The target is a DUF1508 domain-containing protein from a Gemmatimonadota bacterium.

Target sequence: MNPVAYKGFAITPRTFQIHGSGRWTLDLLIGRNRRLRAFSGPNTYSTQEAAIIGCCEFGRRIIDGQVQHYPVDDLP

Starting nanobody binder, numbered sequentially along the chain: QVQLVESGGGLVQAGGSLRLSCAASGFTFGILKAYWYRQAPGKEREWVAAINWESGRTRYADSVKGRFTISRDNAKNTVYLQMNSLKPEDTAVYYCNVLIAVSLDTAEDYWGQGTQVTVSA

Modelled complex:
């Protein structure tokens, strides 16, 4: 999946399909300063495309400090 | 080279417990995420559980939620699957899958060889 640049970070969706339900997970990597970190959220999506969009939106919110479970100090 | 060594499978009666281990070695940068999958004969491989390495956040397939627990030991680069209240339908080959940073800005998935779990009635 192609990374998306945001505020000097690279956001890479890593969604996968859940067997049974067929829904797609909210899973992503955030990279900066030559380091990678993995992040995930509770949402699932009906299609891969929706999950990719969701990963990018969630990644931007993490970088902006808007996700209480991922303080900005955990960013690379 | 990256190596994954799985262990802990075997034969157990319904209602029993097993703990699977997957020890990773041969890398410089670190583990990002780990997963367990399983494949029963004649079926497609299905996702069972996942853990984000740094945060410890976990996710589970509905069929195992409340019975299985994924965990990791950061010092040993090892992921575990504690399987409780086992049922015959849990019978499968279990695979660990580990996402490992292989350079400063790339990561690759690695798969274990699989370990058989058999749950008898």
């Amino acid at each position: 999946m192609n990374p998306v640049a945001y505020k000097g970070f690279a956001i890479t969706p890593r969604t996968f399909q859940i067997h049974g339900s067929g829904r797609w997970t909210l899973d992503l990597l955030i990279g900066r300063n030559r380091r990678l970190r993995a992040f995930s959220g509770p949402n699932t999506y009906s299609t891969q495309e929706a999950a990719i969009i969701g990963c990018c939106e969630f990644g931007r919110r993490i970088i902006d400090g808007q996700v209480q479970h991922y303080p900005v100090d955990d960013l690379p | 080279q990256v190596q994954l060594v799985e262990s802990g499978g075997g034969l157990v009666q319904a209602g029993g417990s097993l703990r699977l281990s997957c020890a990773a070695s041969g890398f410089t940068f670190g583990i990002l995420k780990a997963y367990w999958y399983r494949q029963a004969p004649g079926k497609e491989r299905e996702w069972v559980a996942a853990i984000n390495w740094e945060s410890g956040r976990t996710r589970y397939a509905d069929s195992v939620k409340g019975r299985f627990t994924i965990s990791r030991d950061n010092a040993k680069n090892t992921v575990y699957l504690q399987m409780n209240s086992l049922k015959p339908e849990d019978t499968a080959v279990y695979y660990c899958n580990v996402l490992i940073a292989v350079s400063l800005d790339t990561a690759e998935d690695y798969w274990g060889q699989g370990t058989q779990v058999t749950v008898s009635a």

All structures and binding outcomes here are predictions from modeled interfaces, not measurements.

Q: What does Arg59Gly do in the binder's CDR2 loop?

A: It is predicted to diminish binding. Arg59 only grazes target Thr25, Gly41 and Thr44, yet with glycine the binder cannot be placed reliably. Such light contacts do not explain the loss.

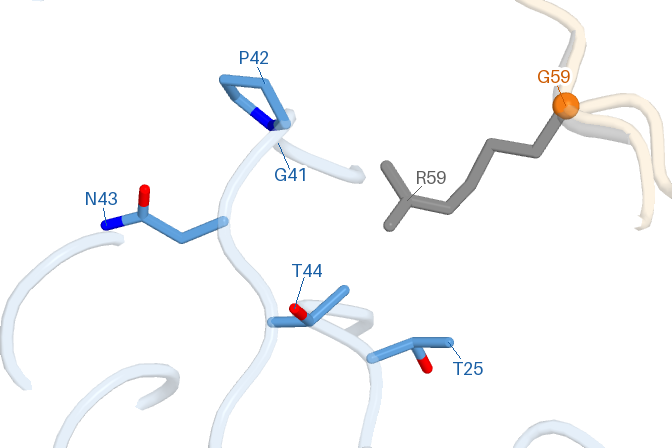
Arg59Gly overlaid on the earlier pose near target Thr25, Gly41 and Thr44, with the old side chain gray, the new orange and target residues blue. Here and below, any dashes link polar atoms that lie close in one sampled model; a bond that most other predictions lack is treated as absent in the text.

Q: How does Asn52Gln, also in CDR2, fare?

A: Computed binding goes down. Asn52 brushes target Ala38 and Phe39, while the glutamine variant has no dependable pose. A longer polar amide may suit this nonpolar patch poorly.

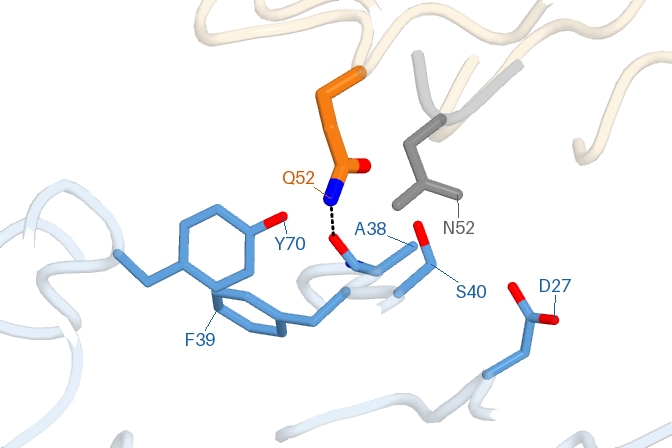
Asn52Gln beside target Ala38 and Phe39.

Q: And Asn52Ile?

A: This variant is expected to be a stronger binder and becomes the best design so far. Isoleucine rests against target Ala38 and Phe39, which asparagine hardly reaches, suggesting that the patch favors a hydrophobic partner.

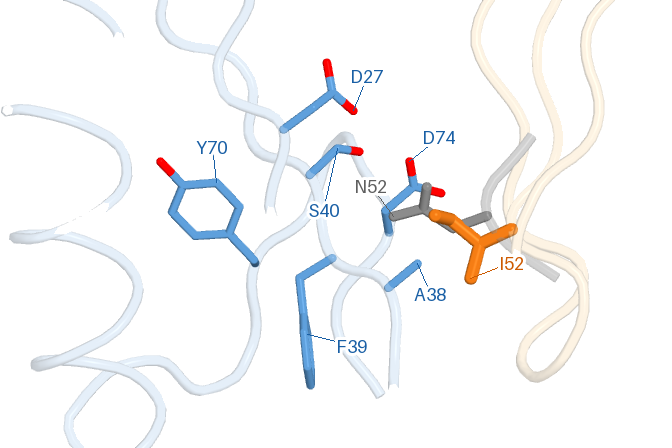
Asn52Ile beside target Ala38 and Phe39.

Q: What about Arg59Asn + Leu99Asp + Asp109Glu, spanning CDR2 and CDR3?

A: The combination is predicted to be severely damaging. Beforehand, Arg59 hydrogen-bonds to the target Gly41 backbone, Leu99 lies against target Arg14 and Leu29, and Asp109 forms a salt bridge with that arginine. Afterward the pose is uncertain, and no single substitution can be blamed.

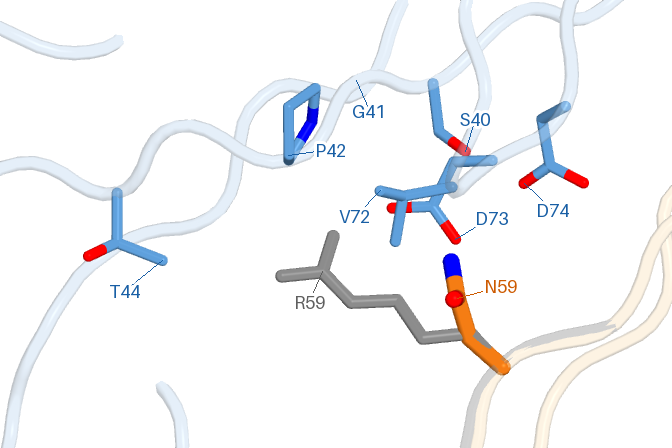
Arg59Asn overlaid on the earlier pose near target Ser40 and Gly41.

Q: What follows from Ile52Lys + Arg57Trp + Leu104Tyr?

A: Computed binding drops steeply, with no reliable pose. Arg57 has no steady contact to lose, but Ile52 covers target Ala38 and Phe39, and CDR3's Leu104 leans on target Arg34. A charge on the nonpolar patch is one possible cause.

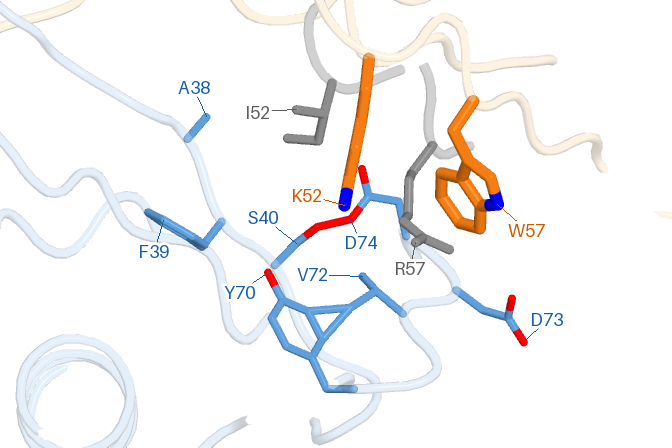
Ile52Lys + Arg57Trp near target Ala38, Phe39 and Tyr70.

Q: How does CDR1 respond to Leu32Asp?

A: The variant is expected to be a much weaker binder. Leu32 nestles against target Leu36, and with aspartate no convincing complex emerges. A carboxylate is probably a poor replacement in a contact between two leucines.

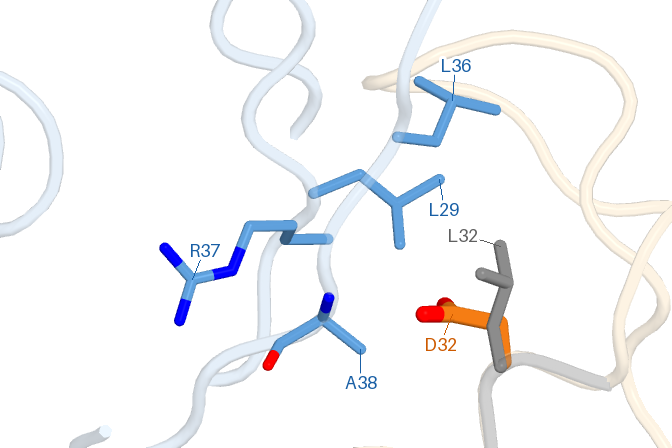
Leu32Asp overlaid on the earlier pose near target Leu29 and Leu36.

Q: What does Ser103Gly do in CDR3?

A: It is predicted to be tolerated, leaving binding about the same. Neither residue makes lasting contact with the target, and the best design so far keeps serine.

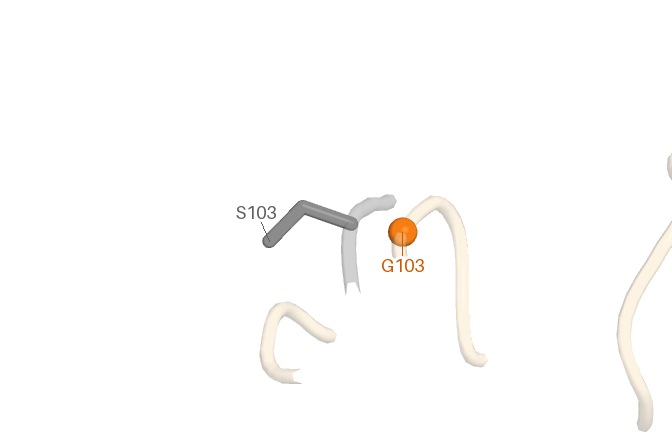
Ser103Gly, with no target residue close enough to draw.

Q: What happens with Lys33Ala in CDR1?

A: It is predicted to boost binding and is carried forward. Lysine's salt bridge with target Asp27 disappears, and alanine makes no steady contact. Elsewhere, binder Arg57 settles against target Tyr70, and in this design Arg59 pairs with Asp27. The smaller side chain may let CDR2 sit more favorably.

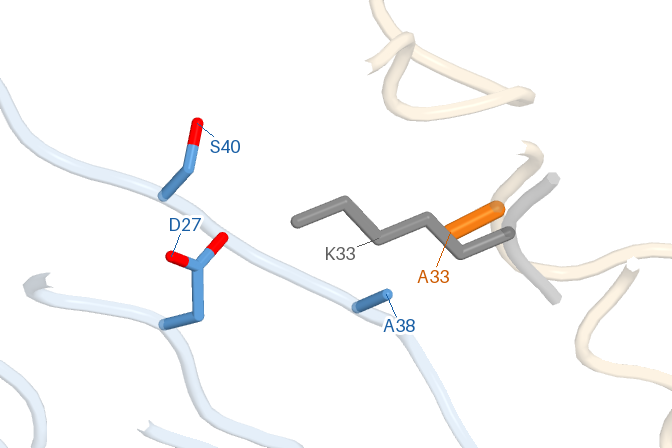
Lys33Ala near target Asp27, Ala38 and Ser40.

Q: How does Leu32Asn + Ile52Arg + Arg59Gln compare with the best design so far?

A: It is expected to reduce affinity sharply, and its pose is unresolved. Polar side chains replace Leu32 at target Leu36 and Ile52 at target Ala38 and Ser40. Glutamine also lacks the charge that pairs Arg59 with target Asp27. Any of these could contribute.

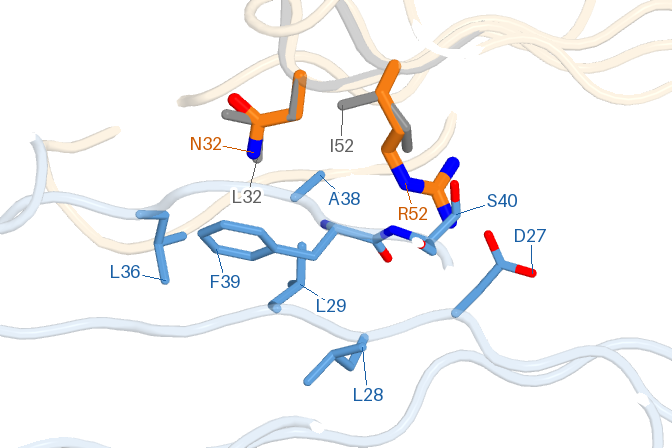
Leu32Asn + Ile52Arg overlaid on the earlier pose near target Leu36, Ala38 and Ser40.

Q: And Arg59Asn + Leu104Glu?

A: Computed binding falls a long way, leaving no trustworthy pose. Arg59 engages target Asp27 and Gly41, while Leu104 rests on target Arg34 and shares a backbone hydrogen bond with target Arg35. Offering those arginines an acidic partner does not appear to compensate for what is removed.

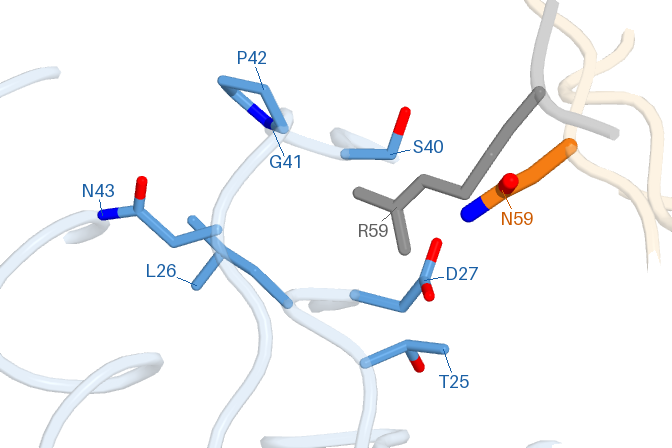
Arg59Asn near target Asp27 and Gly41.

Q: What is the effect of Leu32Ile?

A: It is predicted to be highly damaging. Leucine contacts target Leu36, but its isomer yields no credible placement. Since aspartate also fares badly here, the site probably needs leucine's shape as well as its hydrophobicity. Isoleucine branches closer to the backbone.

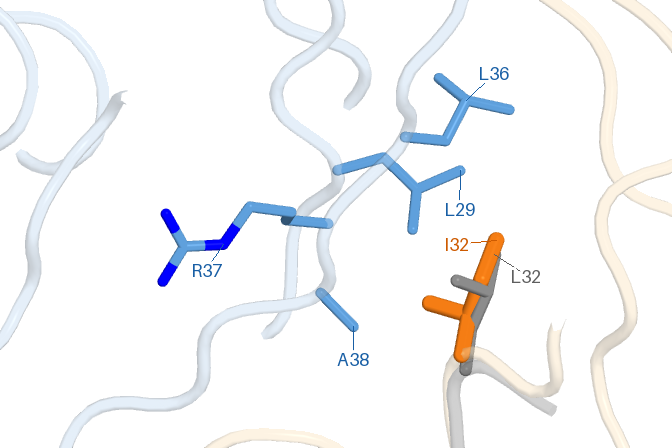
Leu32Ile near target Leu29 and Leu36.

Q: What comes of Arg57Tyr + Asp105Ile, in CDR2 and CDR3?

A: The pair is expected to enhance affinity greatly, and both substitutions are kept. Arg57 touches and hydrogen-bonds to target Tyr70, whereas Tyr57 lies across target Ser40 and Gly41, where a flat ring can approach the backbone closely. Ile105 only skims target Asn33 and Leu36, much as aspartate skims the latter. Binder Arg59 also gains contact with target Thr25. The ring is a plausible contributor, though this variant does not isolate it.

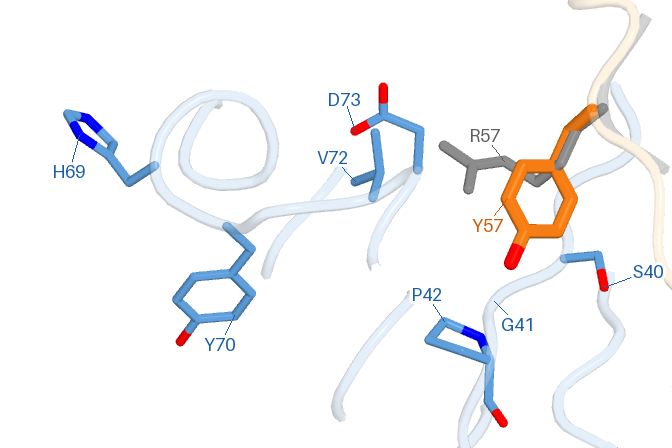
Arg57Tyr near target Ser40, Gly41 and Tyr70.

Q: What about Leu32Asp + Tyr35Phe + Leu104Ser?

A: This variant is expected to be a far weaker binder, with no settled pose. It alters the residues touching target Leu36, Phe16 and Arg34, respectively. Leu32Asp is already predicted to be damaging alone, so we learn little about the other two.

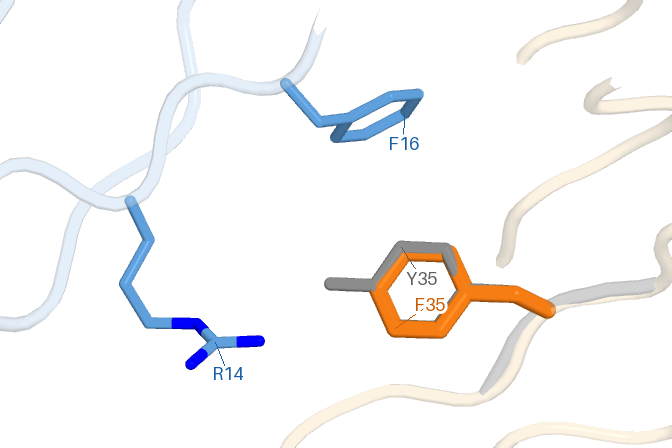
Tyr35Phe overlaid on the earlier pose near target Arg14 and Phe16.

Q: How does Tyr35Arg + Tyr57Asn fare?

A: It is predicted to diminish binding substantially. In CDR1, Arg35 keeps tyrosine's contact with target Phe16 but brings a positive charge close to target Arg14. Asn57 gives up the contacts with target Ser40 and Gly41, and binder Arg59 loses target Thr25 and Asp27. Repulsion and lost packing may both matter.

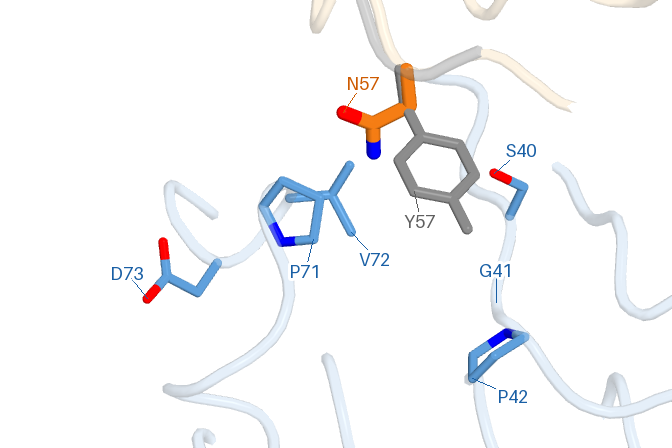
Tyr57Asn near target Ser40 and Gly41.

Q: What happens with Ile52Met + Leu99Phe + Ala107Gly?

A: The set is predicted to be advantageous and becomes the best design so far. Met52 retains isoleucine's contacts with target Ala38, Phe39 and Ser40. Phe99 reaches target Leu29 as well as Arg14, while Gly107 in CDR3 still grazes target Leu36 but no longer Leu29. Binder Glu54 trades a salt bridge with target Arg35 for contact with target Arg37, and binder Ser55 meets target Tyr70. Broader packing may help, but the credit cannot be divided.

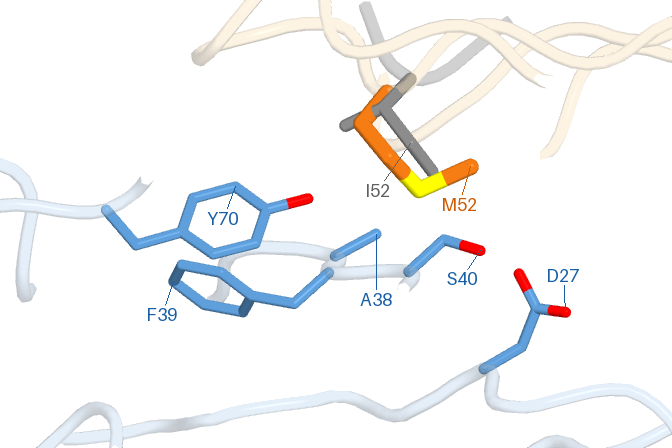
Ile52Met beside target Ala38, Phe39 and Ser40.

Q: And Leu32Trp + Arg59Asn + Thr106Leu?

A: Computed binding plunges, and the pose becomes uncertain. Tryptophan may be too bulky for Leu32's place against target Leu36 and Arg37. Asparagine is probably too short to reproduce Arg59's bonds to target Asp27, Ser40 and Gly41. Thr106, in CDR3, has only glancing contacts to lose.

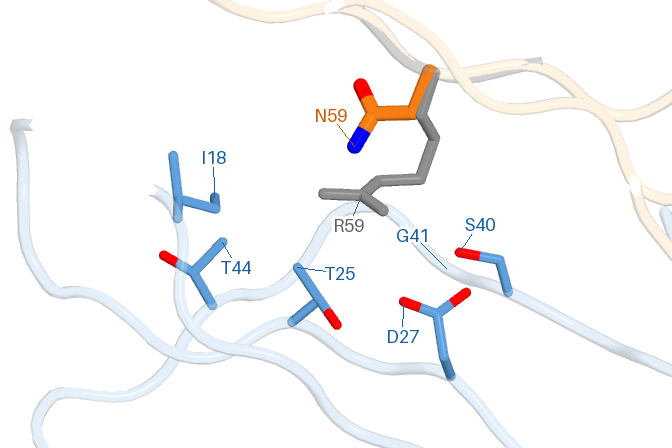
Arg59Asn overlaid on the earlier pose near target Asp27, Ser40 and Gly41.

Q: What does Tyr57Lys do?

A: It is expected to reduce affinity markedly. Tyrosine spans target Ser40, Gly41 and Tyr70, whereas lysine merely brushes Tyr70, and binder Ser55 loses that residue too. This lone substitution supports the idea that the ring's broad surface matters.

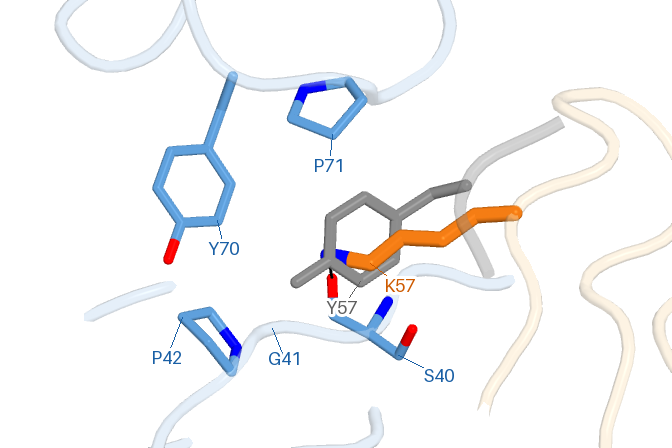
Tyr57Lys near target Ser40, Gly41 and Tyr70.

Q: How does CDR3 respond to Leu104Pro + Thr106Met + Asp109Trp?

A: The variant is expected to be a much weaker binder. Pro104 still meets target Arg34, and Met106 remains marginal near target Leu36. Trp109, however, cannot keep aspartate's salt bridge with target Arg14, and binder Tyr35 loses its hydrogen bond to the same arginine. These losses probably outweigh a regained salt bridge between binder Glu54 and target Arg35, though proline may also strain the loop.

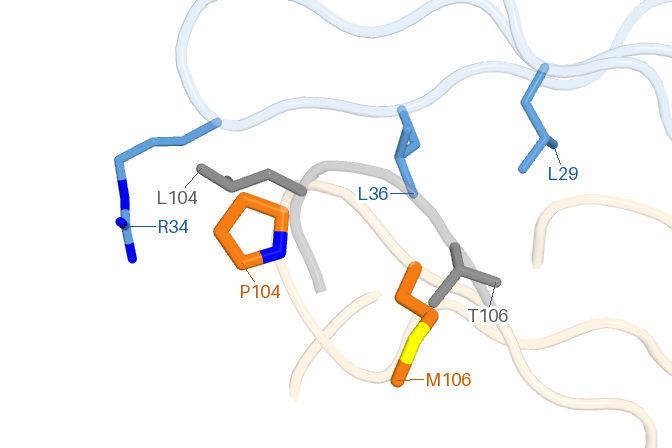
Leu104Pro + Thr106Met near target Leu29, Arg34 and Leu36.

Q: What follows from Met52Leu + Tyr57Arg + Phe99Leu?

A: Computed binding goes down. Leu52 preserves methionine's contacts, but Arg57 leaves target Ser40 and Gly41 to lie against target His69 and Tyr70, and Leu99 keeps target Arg14 without Leu29. Binder Leu32 picks up that leucine, while binder Tyr35 and Arg59 lose hydrogen bonds and Ser55 loses target Tyr70. Removing the two rings is a likely, but unisolated, cause.

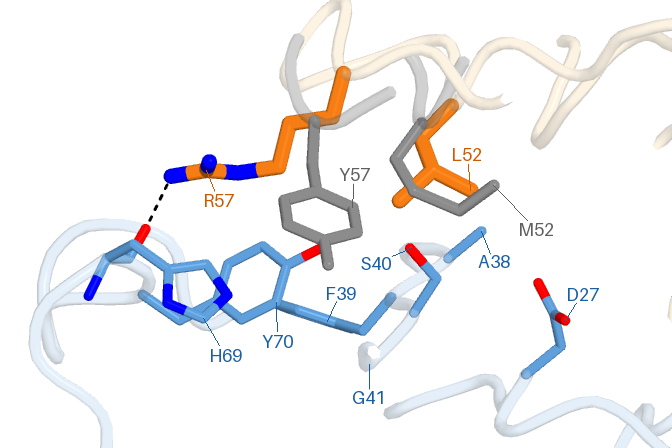
Met52Leu + Tyr57Arg near target Ala38, Phe39, Ser40 and Tyr70.

The best design overall carries Lys33Ala + Asn52Met + Arg57Tyr + Leu99Phe + Asp105Ile + Ala107Gly. It has a confidently modeled interface and is expected to be a much stronger binder than the starting design.

Its sequence is: QVQLVESGGGLVQAGGSLRLSCAASGFTFGILAAYWYRQAPGKEREWVAAIMWESGYTRYADSVKGRFTISRDNAKNTVYLQMNSLKPEDTAVYYCNVFIAVSLITGEDYWGQGTQVTVSA

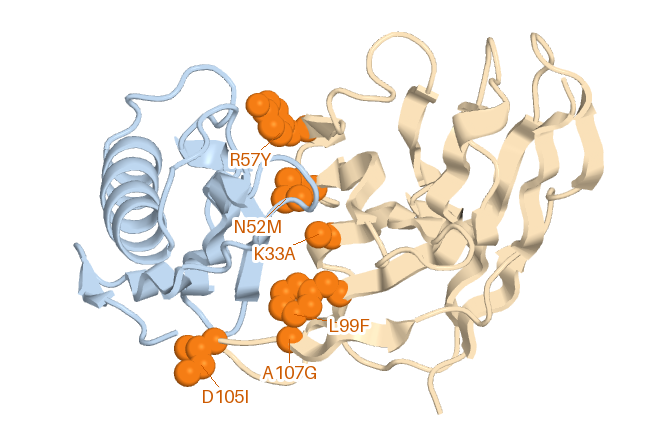
The whole final complex, with the target pale blue, the binder pale orange and side chains that differ from the start as orange spheres.

What does this target want from a binder? Along the target strand from Leu36 to Ser40, the predictions favor well-fitted nonpolar side chains: leucine specifically at binder position 32, and methionine or isoleucine at 52. They favor tyrosine at 57, covering target Ser40, Gly41 and Tyr70, and arginine at 59, bonding to target Asp27, Ser40 and Gly41. At 33, alanine is preferred to lysine despite the lost salt bridge.

Around target Arg14, the favored arrangement combines Phe99 for packing, Tyr35 for a hydrogen bond and Asp109 for a salt bridge, although these positions are varied only in combinations, as is Leu104 against target Arg34. The unchanged binder residues Trp47, against target Phe16 and Ile18, and Glu44 and Glu46, against target His19, extend the interface into the framework.

The predictions argue against polar or differently shaped residues at 32, polar residues at 52, and giving up Tyr57 or Arg59. More tentatively, they disfavor placing a positive charge beside target Arg14 or removing its acidic partner.